Interviewer: The target is the alginate biosynthesis protein AlgA, from bacteria. All structures and every change in binding here come from computation, not from measurement.
Target sequence: MKKSAFPRSKFVLDMRQILQVMKMGKMTQCPWGSFEVLSETAGHKVKRIIVEPGGGLSLQLHHFRSEHWFVVAGTGDVTVGDKIISLSAGGSVDIPAKVKHRVLNHADGHLVIIEVQTGARCDDGDIERFEDLYGRI
Starting binder, our first baseline: MNIAQAERMIRMNQRELALLRRQLAEAIREGSSPERIRFIREDIDFIIEVIEFFEQELRELRRAAQ

A model of the two together, with the target as the first chain:
């Protein structure tokens, strides 16, 4: 019985490539701005996050992943645990798993962050939110 | 992507899902290796994910057209 010689469906192989491309180019709209997935594998995910002027991410944590934020453009006030750090283009911060974090964009331009996720799970469902600037009343 | 394209993607993947499910049933009946059965199940799970992705795309496209 040939284990590794058994061909996988070309349709399924082609669809894996198509879905990866479709997911990678998809902009997701949020109340504070948008994001897109730039790269994803079992052990990591990379997002480009755009925060509109006056916007901010919810105060949140993740149980199974850590994040690294690198600011590409603009300025943001980043909360990591008990600290607030002002970051501008070229600045970065590490966010350990289970640590509350957010960013606020008080500037007039867009804030652009590259977020690198690593950990046992990098799915979007691993989130616990504590404060949301856009509250659903 | 437009509504017709999303609908076509869903139909193509539903056809593949049906084929894979028949292949799984045959593989089990014939006593195929655990590894082959696992690969077919993995492909089934992936095609379900593709269908769900395009179903969500279709909902968003229909909402935008209203």
């Amino acid at each position: 019985m040939k284990k590794s010689a058994f061909p996988r469906s070309k349709f399924v192989l082609d669809m894996r490539q198509i879905l990866q491309v479709m997911k990678m180019g998809k902009m997701t709209q949020c109340p504070w701005g948008s994001f897109e997935v730039l790269s994803e594998t079992a052990g990591h995910k990379v997002k480009r996050i755009i925060v509109e002027p006056g916007g901010g991410l919810s105060l949140q944590l993740h149980h199974f992943r850590s994040e690294h934020w690198f600011v590409v453009a603009g300025t943001g006030d980043v909360t990591v645990g008990d600290k607030i750090i002002s970051l501008s283009a070229g600045g970065s911060v590490d966010i350990p798993a289970k640590v509350k974090h957010r960013v606020l964009n008080h500037a007039d331009g867009h804030l652009v962050i590259i977020e690198v996720q690593t950990g046992a799970r990098c799915d979007d469902g691993d989130i616990e939110r504590f404060e949301d600037l856009y509250g659903r009343i | 992507m437009n509504i017709a394209q999303a609908e076509r993607m869903i139909r193509m993947n539903q056809r593949e899902l049906a084929l894979l499910r028949r292949q799984l049933a045959e593989a089990i009946r014939e006593g195929s290796s655990p590894e082959r059965i696992r690969f077919i199940r993995e492909d089934i799970d992936f095609i379900i994910e593709v269908i769900e992705f395009f179903e969500q795309e279709l909902r968003e496209l229909r909402r935008a057209a209203q």
True or false: changing phenylalanine 46 to tyrosine and valine 50 to alanine outperforms the baseline in predicted binding.

Designer: False; the two are predicted to tie, so the baseline stays. Both positions are on the binder's second helix. Phe46 packs against the target's Val12, Met15, Arg16 and Leu19. Tyr46 keeps all but Val12 and adds a hydrogen bond to the backbone of Arg16. Ala50 still reaches Met15, as Val50 does. The new polar contact may roughly offset the lost greasy one.

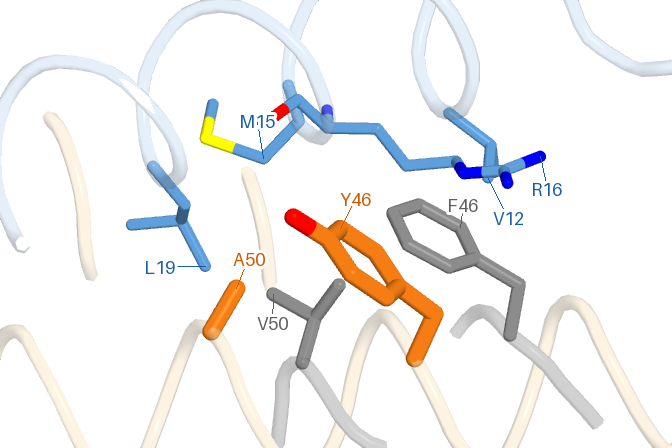
Phenylalanine 46 to tyrosine and valine 50 to alanine, with the old side chains gray, the new ones orange and the target's Val12, Met15, Arg16 and Leu19 blue. Dashes in these pictures mark polar contacts in a single prediction; the discussion ignores those that don't recur across predictions.

Interviewer: Next, glutamate 16 to leucine, arginine 36 to methionine and glutamate 42 to glutamine. Does this variant bind more tightly or more loosely than the baseline?

Designer: More loosely, by prediction, and the baseline stands. Glu16, on the first helix, hydrogen-bonds to the target's Ser9 and packs on Phe11 and Val12. Arg36 lies on Phe6, while Glu42 makes only slight contact with Arg16. The variant's placement is too uncertain to read new contacts. Leucine cannot replace Glu16's hydrogen bond, which may contribute, but the three changes can't be separated.

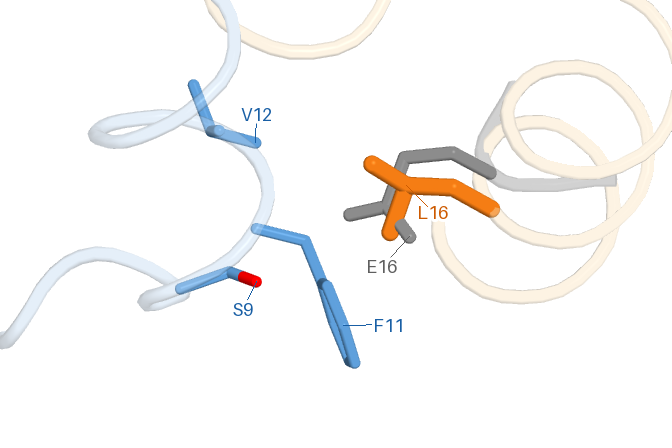
Glutamate 16 to leucine, shown with the target's Ser9, Phe11 and Val12.

Interviewer: Thinking about methionine 12 to tyrosine with glutamate 16 to isoleucine. Worth it?

Designer: Probably not; binding is predicted to fall a long way, and neither change is kept. Both residues face the target from the first helix: Met12 packs on Phe11, and Glu16 holds Ser9, Phe11 and Val12. No reliable pose emerges for the variant. Isoleucine, being nonpolar, gives up the hydrogen bond to Ser9, a plausible part of the loss. Tyrosine's share is unknown.

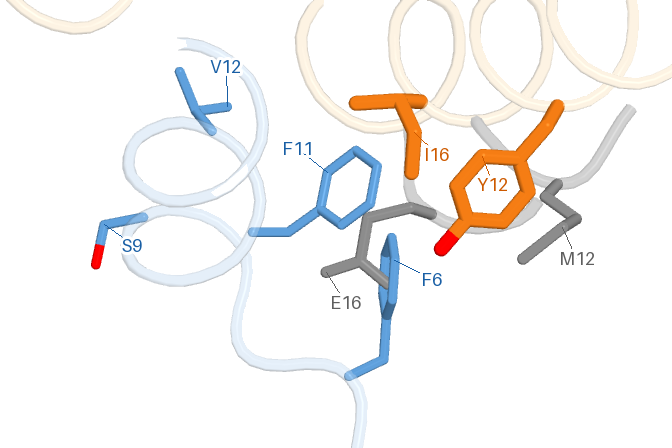
Methionine 12 to tyrosine and glutamate 16 to isoleucine, shown with the target's Phe6, Ser9, Phe11 and Val12.

Interviewer: True or false: asparagine 13 to phenylalanine, glycine 31 to alanine and arginine 36 to glutamate together outperform the baseline?

Designer: False; the variant is predicted to underperform badly, so the baseline is unchanged. Asn13 packs on the target's Phe11 and Met15, Arg36 packs on Phe6, and Gly31, in the loop between the helices, has no lasting target contact. The model can't settle where the variant sits. Phenylalanine is much larger than asparagine and may crowd a close-fitting spot, though the other changes could matter too.

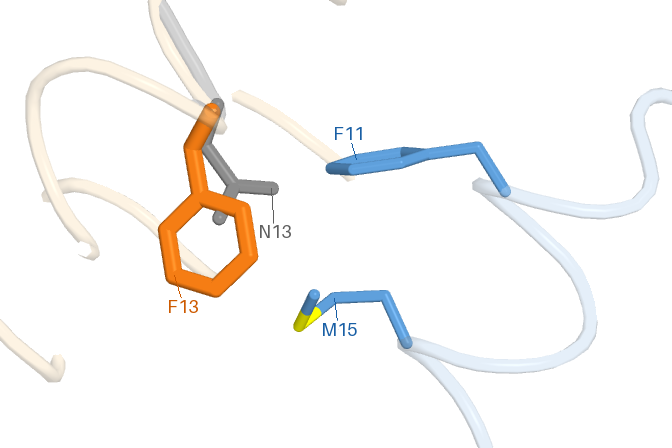
Asparagine 13 to phenylalanine, with the variant laid onto the earlier design's pose beside the target's Phe11 and Met15.

Interviewer: Now asparagine 13 to tryptophan, glutamate 16 to tryptophan and isoleucine 47 to phenylalanine. Tighter or looser?

Designer: Much looser, according to the prediction, and nothing carries over. Asn13 and Glu16 are neighbors on the first helix, and Ile47 meets the target's Phe11 and Val12 from the second. All three replacements are bigger, so crowding is a reasonable guess. Without a trustworthy pose, it remains a guess.

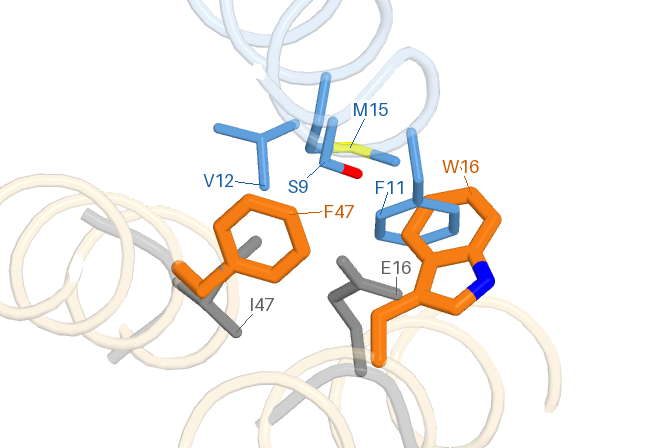
Glutamate 16 to tryptophan and isoleucine 47 to phenylalanine, with the variant laid onto the earlier design's pose beside the target's Ser9, Phe11, Val12 and Met15.

Interviewer: Arginine 36 to tyrosine, phenylalanine 39 to glutamate, and valine 50 to alanine again. Worth it?

Designer: Probably, yes; a gain in binding is predicted, and all three changes enter the baseline. On the second helix, Arg36 touches only the target's Phe6, whereas Tyr36 packs on Ala5 and Phe6. Phe39 leaves Arg8 and Glu39 rests on Phe6, while the binder's Glu42 forms a salt bridge with Arg8. Ala50 moves from Met15 to Leu19. An aromatic ring suits greasy Phe6, which may help, but the gain belongs to the set.

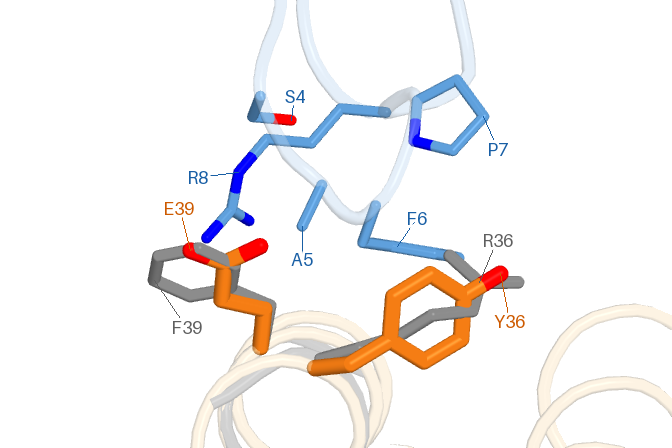
Arginine 36 to tyrosine and phenylalanine 39 to glutamate, with the old binder laid onto the new pose beside the target's Ser4, Ala5, Phe6, Pro7 and Arg8.

Interviewer: From that new baseline, true or false: methionine 12 to glutamate, glutamate 16 to glutamine and phenylalanine 46 to tryptophan outperform it?

Designer: False; the variant is predicted to underperform, and the baseline holds. Glu12 still packs on the target's Phe11, and Gln16 keeps Phe11 and Val12 but loses the hydrogen bond to Ser9. Trp46 gains Arg8 and Val12 but gives up Met15 and Leu19. Asp43 also loses its salt bridge with Arg16. Less greasy contact at position 46 may be part of the cost.

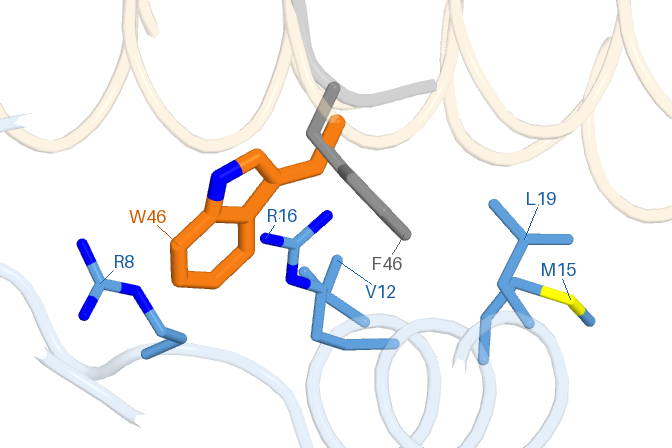
Phenylalanine 46 to tryptophan, shown with the target's Arg8, Val12, Met15, Arg16 and Leu19.

Interviewer: Leucine 20 to methionine, with phenylalanines 46 and 53 both to tryptophan. How does it bind against the baseline?

Designer: Far more loosely, the prediction says, so none of it is kept. Leu20 packs on the target's Phe6 from the first helix. Phe46 covers Met15, Arg16 and Leu19, and farther along the second helix Phe53 covers Leu19, Met22, Lys23 and Lys26. The variant has no dependable pose. Two bulkier tryptophans may not fit where phenylalanines already pack, but no single change can be blamed.

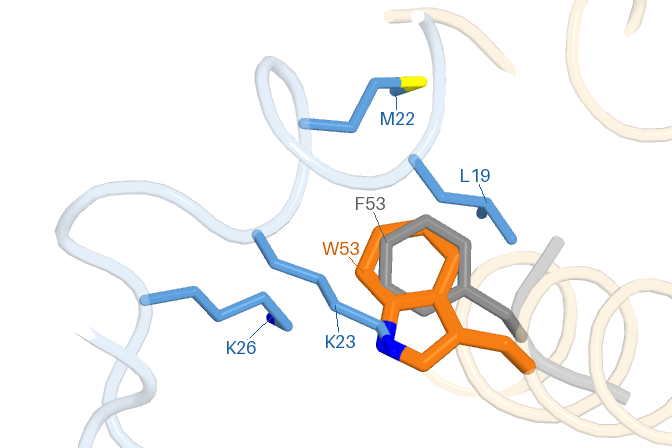
Phenylalanine 53 to tryptophan, shown with the target's Leu19, Met22, Lys23 and Lys26.

Interviewer: Thinking about glutamate 16 to valine, glutamine 23 to histidine and isoleucine 47 to phenylalanine. Worth it?

Designer: Probably not; a large drop in binding is predicted, and the baseline remains. Glu16 bonds to the target's Ser9, Gln23 packs on Phe6, and Ile47 on Phe11 and Val12. The variant's contacts can't be read with any confidence. Valine can't make the side-chain hydrogen bond that Glu16 makes, which is one likely loss among three changes.

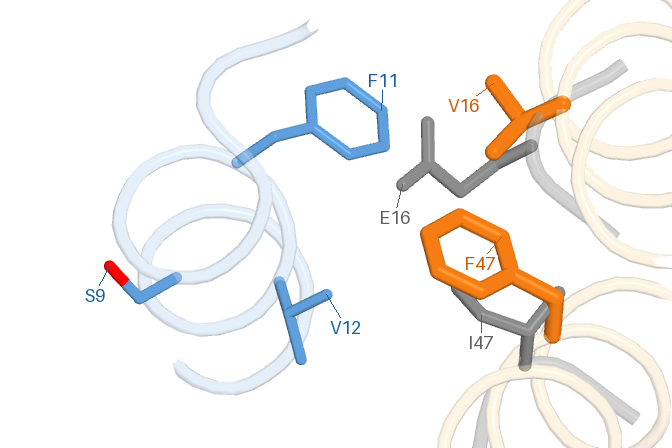
Glutamate 16 to valine and isoleucine 47 to phenylalanine, shown with the target's Ser9, Phe11 and Val12.

Interviewer: True or false: methionine 9 to tryptophan, aspartate 43 to tryptophan and phenylalanine 54 to leucine outperform the baseline?

Designer: False; the variant is predicted to fall far short, and nothing changes in the baseline. Asp43 forms salt bridges with the target's Arg8 and Arg16. Met9 packs on Met15 and Ile18, and Phe54 on Met15, Leu19 and Met22. The new pose is unresolved, but tryptophan has no negative charge to offer those two arginines, a probable reason for some of the loss.

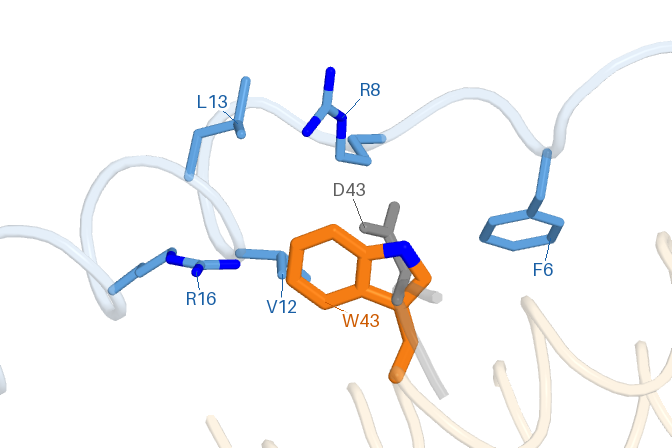
Aspartate 43 to tryptophan, shown with the target's Phe6, Arg8, Val12, Leu13 and Arg16.

Interviewer: Asparagine 13 to tryptophan, aspartate 43 to phenylalanine and phenylalanine 46 to aspartate. Tighter or looser?

Designer: Much looser, as predicted, and the baseline stays put. Asn13 sits on the target's Phe11 and Met15, Asp43 pairs with Arg8 and Arg16, and Phe46 packs on Met15, Arg16 and Leu19. Here position 43 loses its charge and position 46 gains one among greasy neighbors. Both look unfavorable, though the pose is too unsure to confirm it.

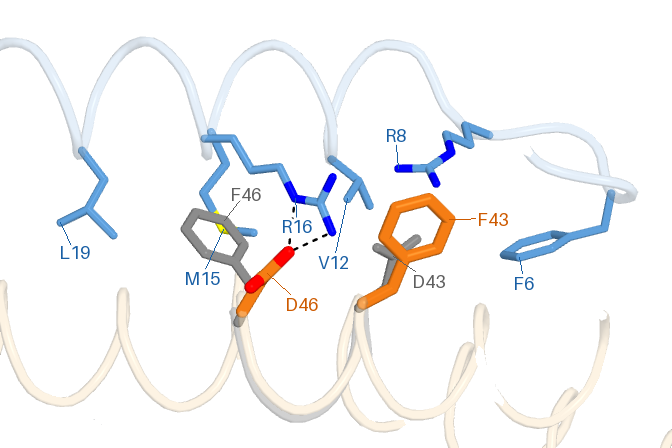
Aspartate 43 to phenylalanine and phenylalanine 46 to aspartate, shown with the target's Phe6, Arg8, Val12, Met15, Arg16 and Leu19.

Interviewer: Glutamate 42 to methionine, glutamate 55 to arginine and glutamine 56 to glutamate. Worth it?

Designer: Probably, yes; binding is predicted to improve, and all three changes join the baseline. Glu42 gives up its salt bridge with the target's Arg8, but Met42 packs on Phe64, Arg121, Asp123 and Asp126. Arg38 now hydrogen-bonds to His63 and packs on it and Phe64. Salt bridges from Asp43 to Arg16 and Glu60 to Lys26 disappear. Positions 55 and 56 have no steady target contact, so Met42's broader packing is the likelier help, not a proven one.

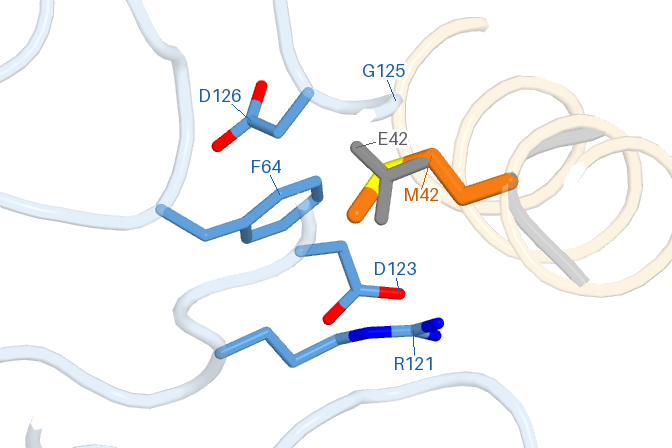
Glutamate 42 to methionine, with the old binder laid onto the new pose beside the target's Phe64, Arg121, Asp123, Gly125 and Asp126.

Interviewer: Against that baseline, true or false: leucine 20 to glutamine, phenylalanine 54 to methionine and glutamate 57 to aspartate outperform it?

Designer: False; a severe shortfall is predicted, and the changes are dropped. Gln20 has only slight contact with the target's Ser9 and Val12. Met54 keeps Met15 but loses Leu19 and Met22, and Asp57 shifts from a light touch on Lys26 to one on Met22. Ile47 also loses Phe11. Reduced greasy packing may contribute, but these contacts hardly account for so large a drop.

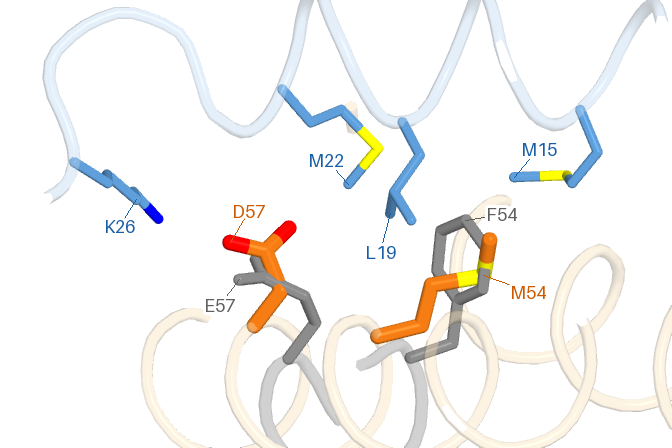
Phenylalanine 54 to methionine and glutamate 57 to aspartate, shown with the target's Met15, Leu19, Met22 and Lys26.

Interviewer: Proline 34 to glutamate and phenylalanine 54 to leucine. Does this one bind more tightly or more loosely?

Designer: More tightly, in the prediction, and both changes carry forward. The contacts don't explain it. Position 34, early in the second helix, has no steady target contact before or after. Phe54 packs on the target's Met15, Leu19 and Met22, while Leu54 only grazes Met15 and Met22. Which change helps is unresolved.

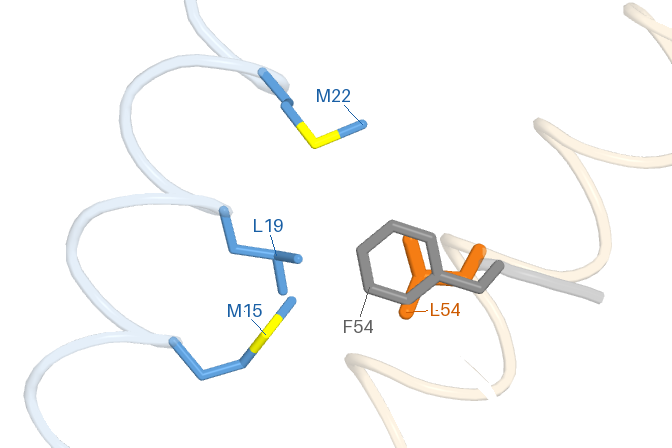
Phenylalanine 54 to leucine, shown with the target's Met15, Leu19 and Met22.

Interviewer: Thinking about tyrosine 36 to arginine, with leucine 54 back to phenylalanine. Worth it?

Designer: Probably not; binding is predicted to fall, so Tyr36 and Leu54 stay. Tyr36 packs on the target's Ala5, Phe6 and Pro7, but Arg36 holds only Phe6. Phe54 regains Met15, Leu19 and Met22, yet the variant still loses. Gln23's contact with Phe6 and Glu35's salt bridge with Lys98 also go. Swapping an aromatic ring for a charged chain beside greasy residues is a plausible cause.

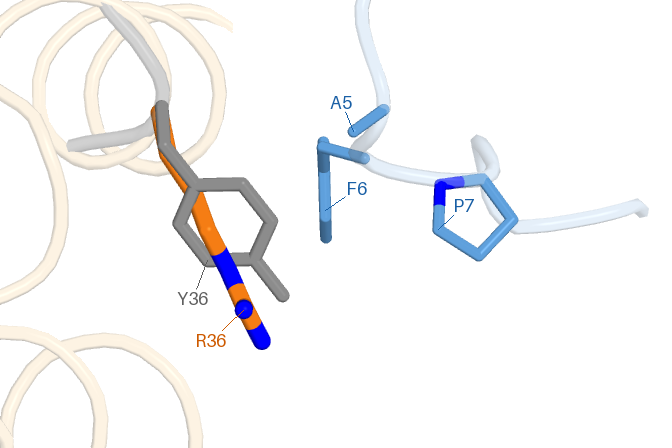
Tyrosine 36 to arginine, shown with the target's Ala5, Phe6 and Pro7.

Interviewer: True or false: glutamate 39 to aspartate and glutamate 49 to valine outperform the baseline?

Designer: False; the variant is predicted to underperform by a wide margin, and both glutamates remain. Glu39 has a salt bridge with the target's Arg121, hydrogen bonds at Ser4 and Ala5, and packing on Phe6 and Phe64. The shorter Asp39 keeps only the salt bridge and Phe6. Val49 loses Glu49's salt bridge with Lys23, although it also removes a like charge near Asp124. Lost polar contacts probably matter, but the two changes aren't separated.

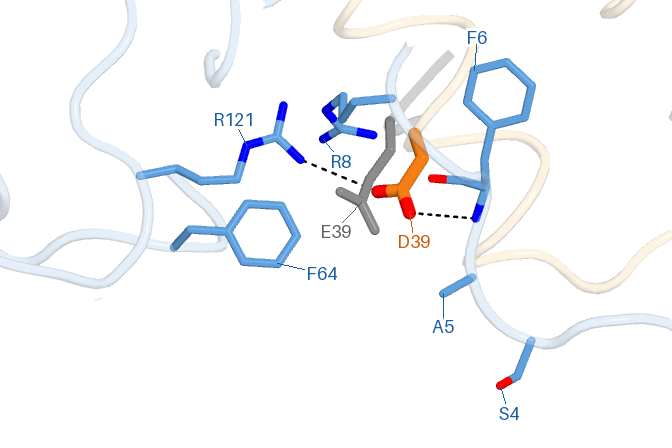
Glutamate 39 to aspartate, shown with the target's Ser4, Ala5, Phe6, Arg8, Phe64 and Arg121.

Interviewer: Leucine 20 to valine, tyrosine 36 to lysine and alanine 50 to methionine. Tighter or looser than the baseline?

Designer: Far looser, by prediction, and none is adopted. Val20 loses the target's Phe6, and Lys36 has no steady hold where Tyr36 packs on Ala5, Phe6 and Pro7. Met50 stays on Leu19, as Ala50 does. Gln23 also comes away from Phe6. Losing greasy and aromatic contact around Phe6 fits the result, though the change at 50 may matter too.

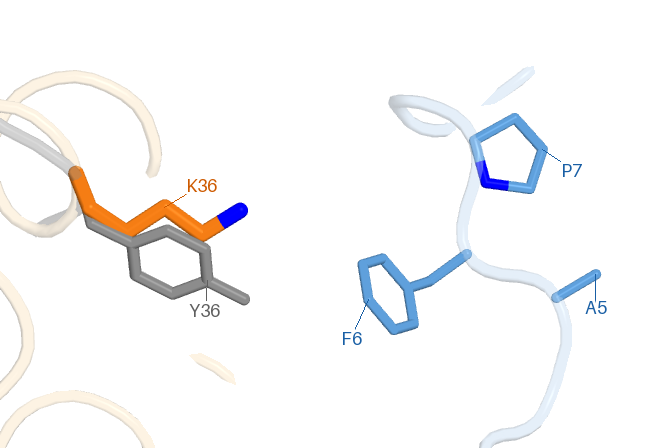
Tyrosine 36 to lysine, shown with the target's Ala5, Phe6 and Pro7.

Interviewer: So which design leads overall?

Designer: The baseline that includes glutamate 34 and leucine 54. It is predicted to bind far better than the start, with a confident modelled interface; whether it really binds is unknown.
Final binder sequence: MNIAQAERMIRMNQRELALLRRQLAEAIREGSSEEYIREIRMDIDFIIEAIEFLREELRELRRAAQ

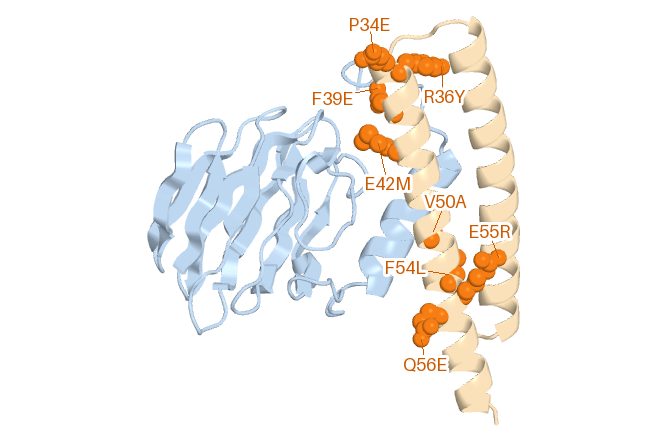
The whole final complex, with the target pale blue, the binder pale orange and the side chains that differ from the start as orange spheres.

Interviewer: What does this target want from a binder?

Designer: The predictions favor an aromatic residue at binder position 36, against the target's Ala5, Phe6 and Pro7; tyrosine beats arginine and lysine in company with other changes. They favor greasy side chains at 20, 46, 47 and 53, covering the target's surface from Phe6 to Met22. Bigger is not safer: tryptophan at 46 or 53 and phenylalanine at 47 appear only in losing variants, while tyrosine at 46 ties.

Charge needs placing. Keep Glu16 for Ser9, Asp43 for Arg8, Arg16 and Arg121, Glu49 for Lys23, and Glu39 for Ser4, Ala5 and Arg121. Every replacement tried at 16 or 43 sits in a losing variant. Methionine at 42 looks useful beside Phe64 and Arg121, and Asn13 seems better left small. Avoid trading these charges for greasy bulk, or putting charge at 46. Most changes came in groups, so these are leanings; the value of positions 34 and 54 remains unexplained.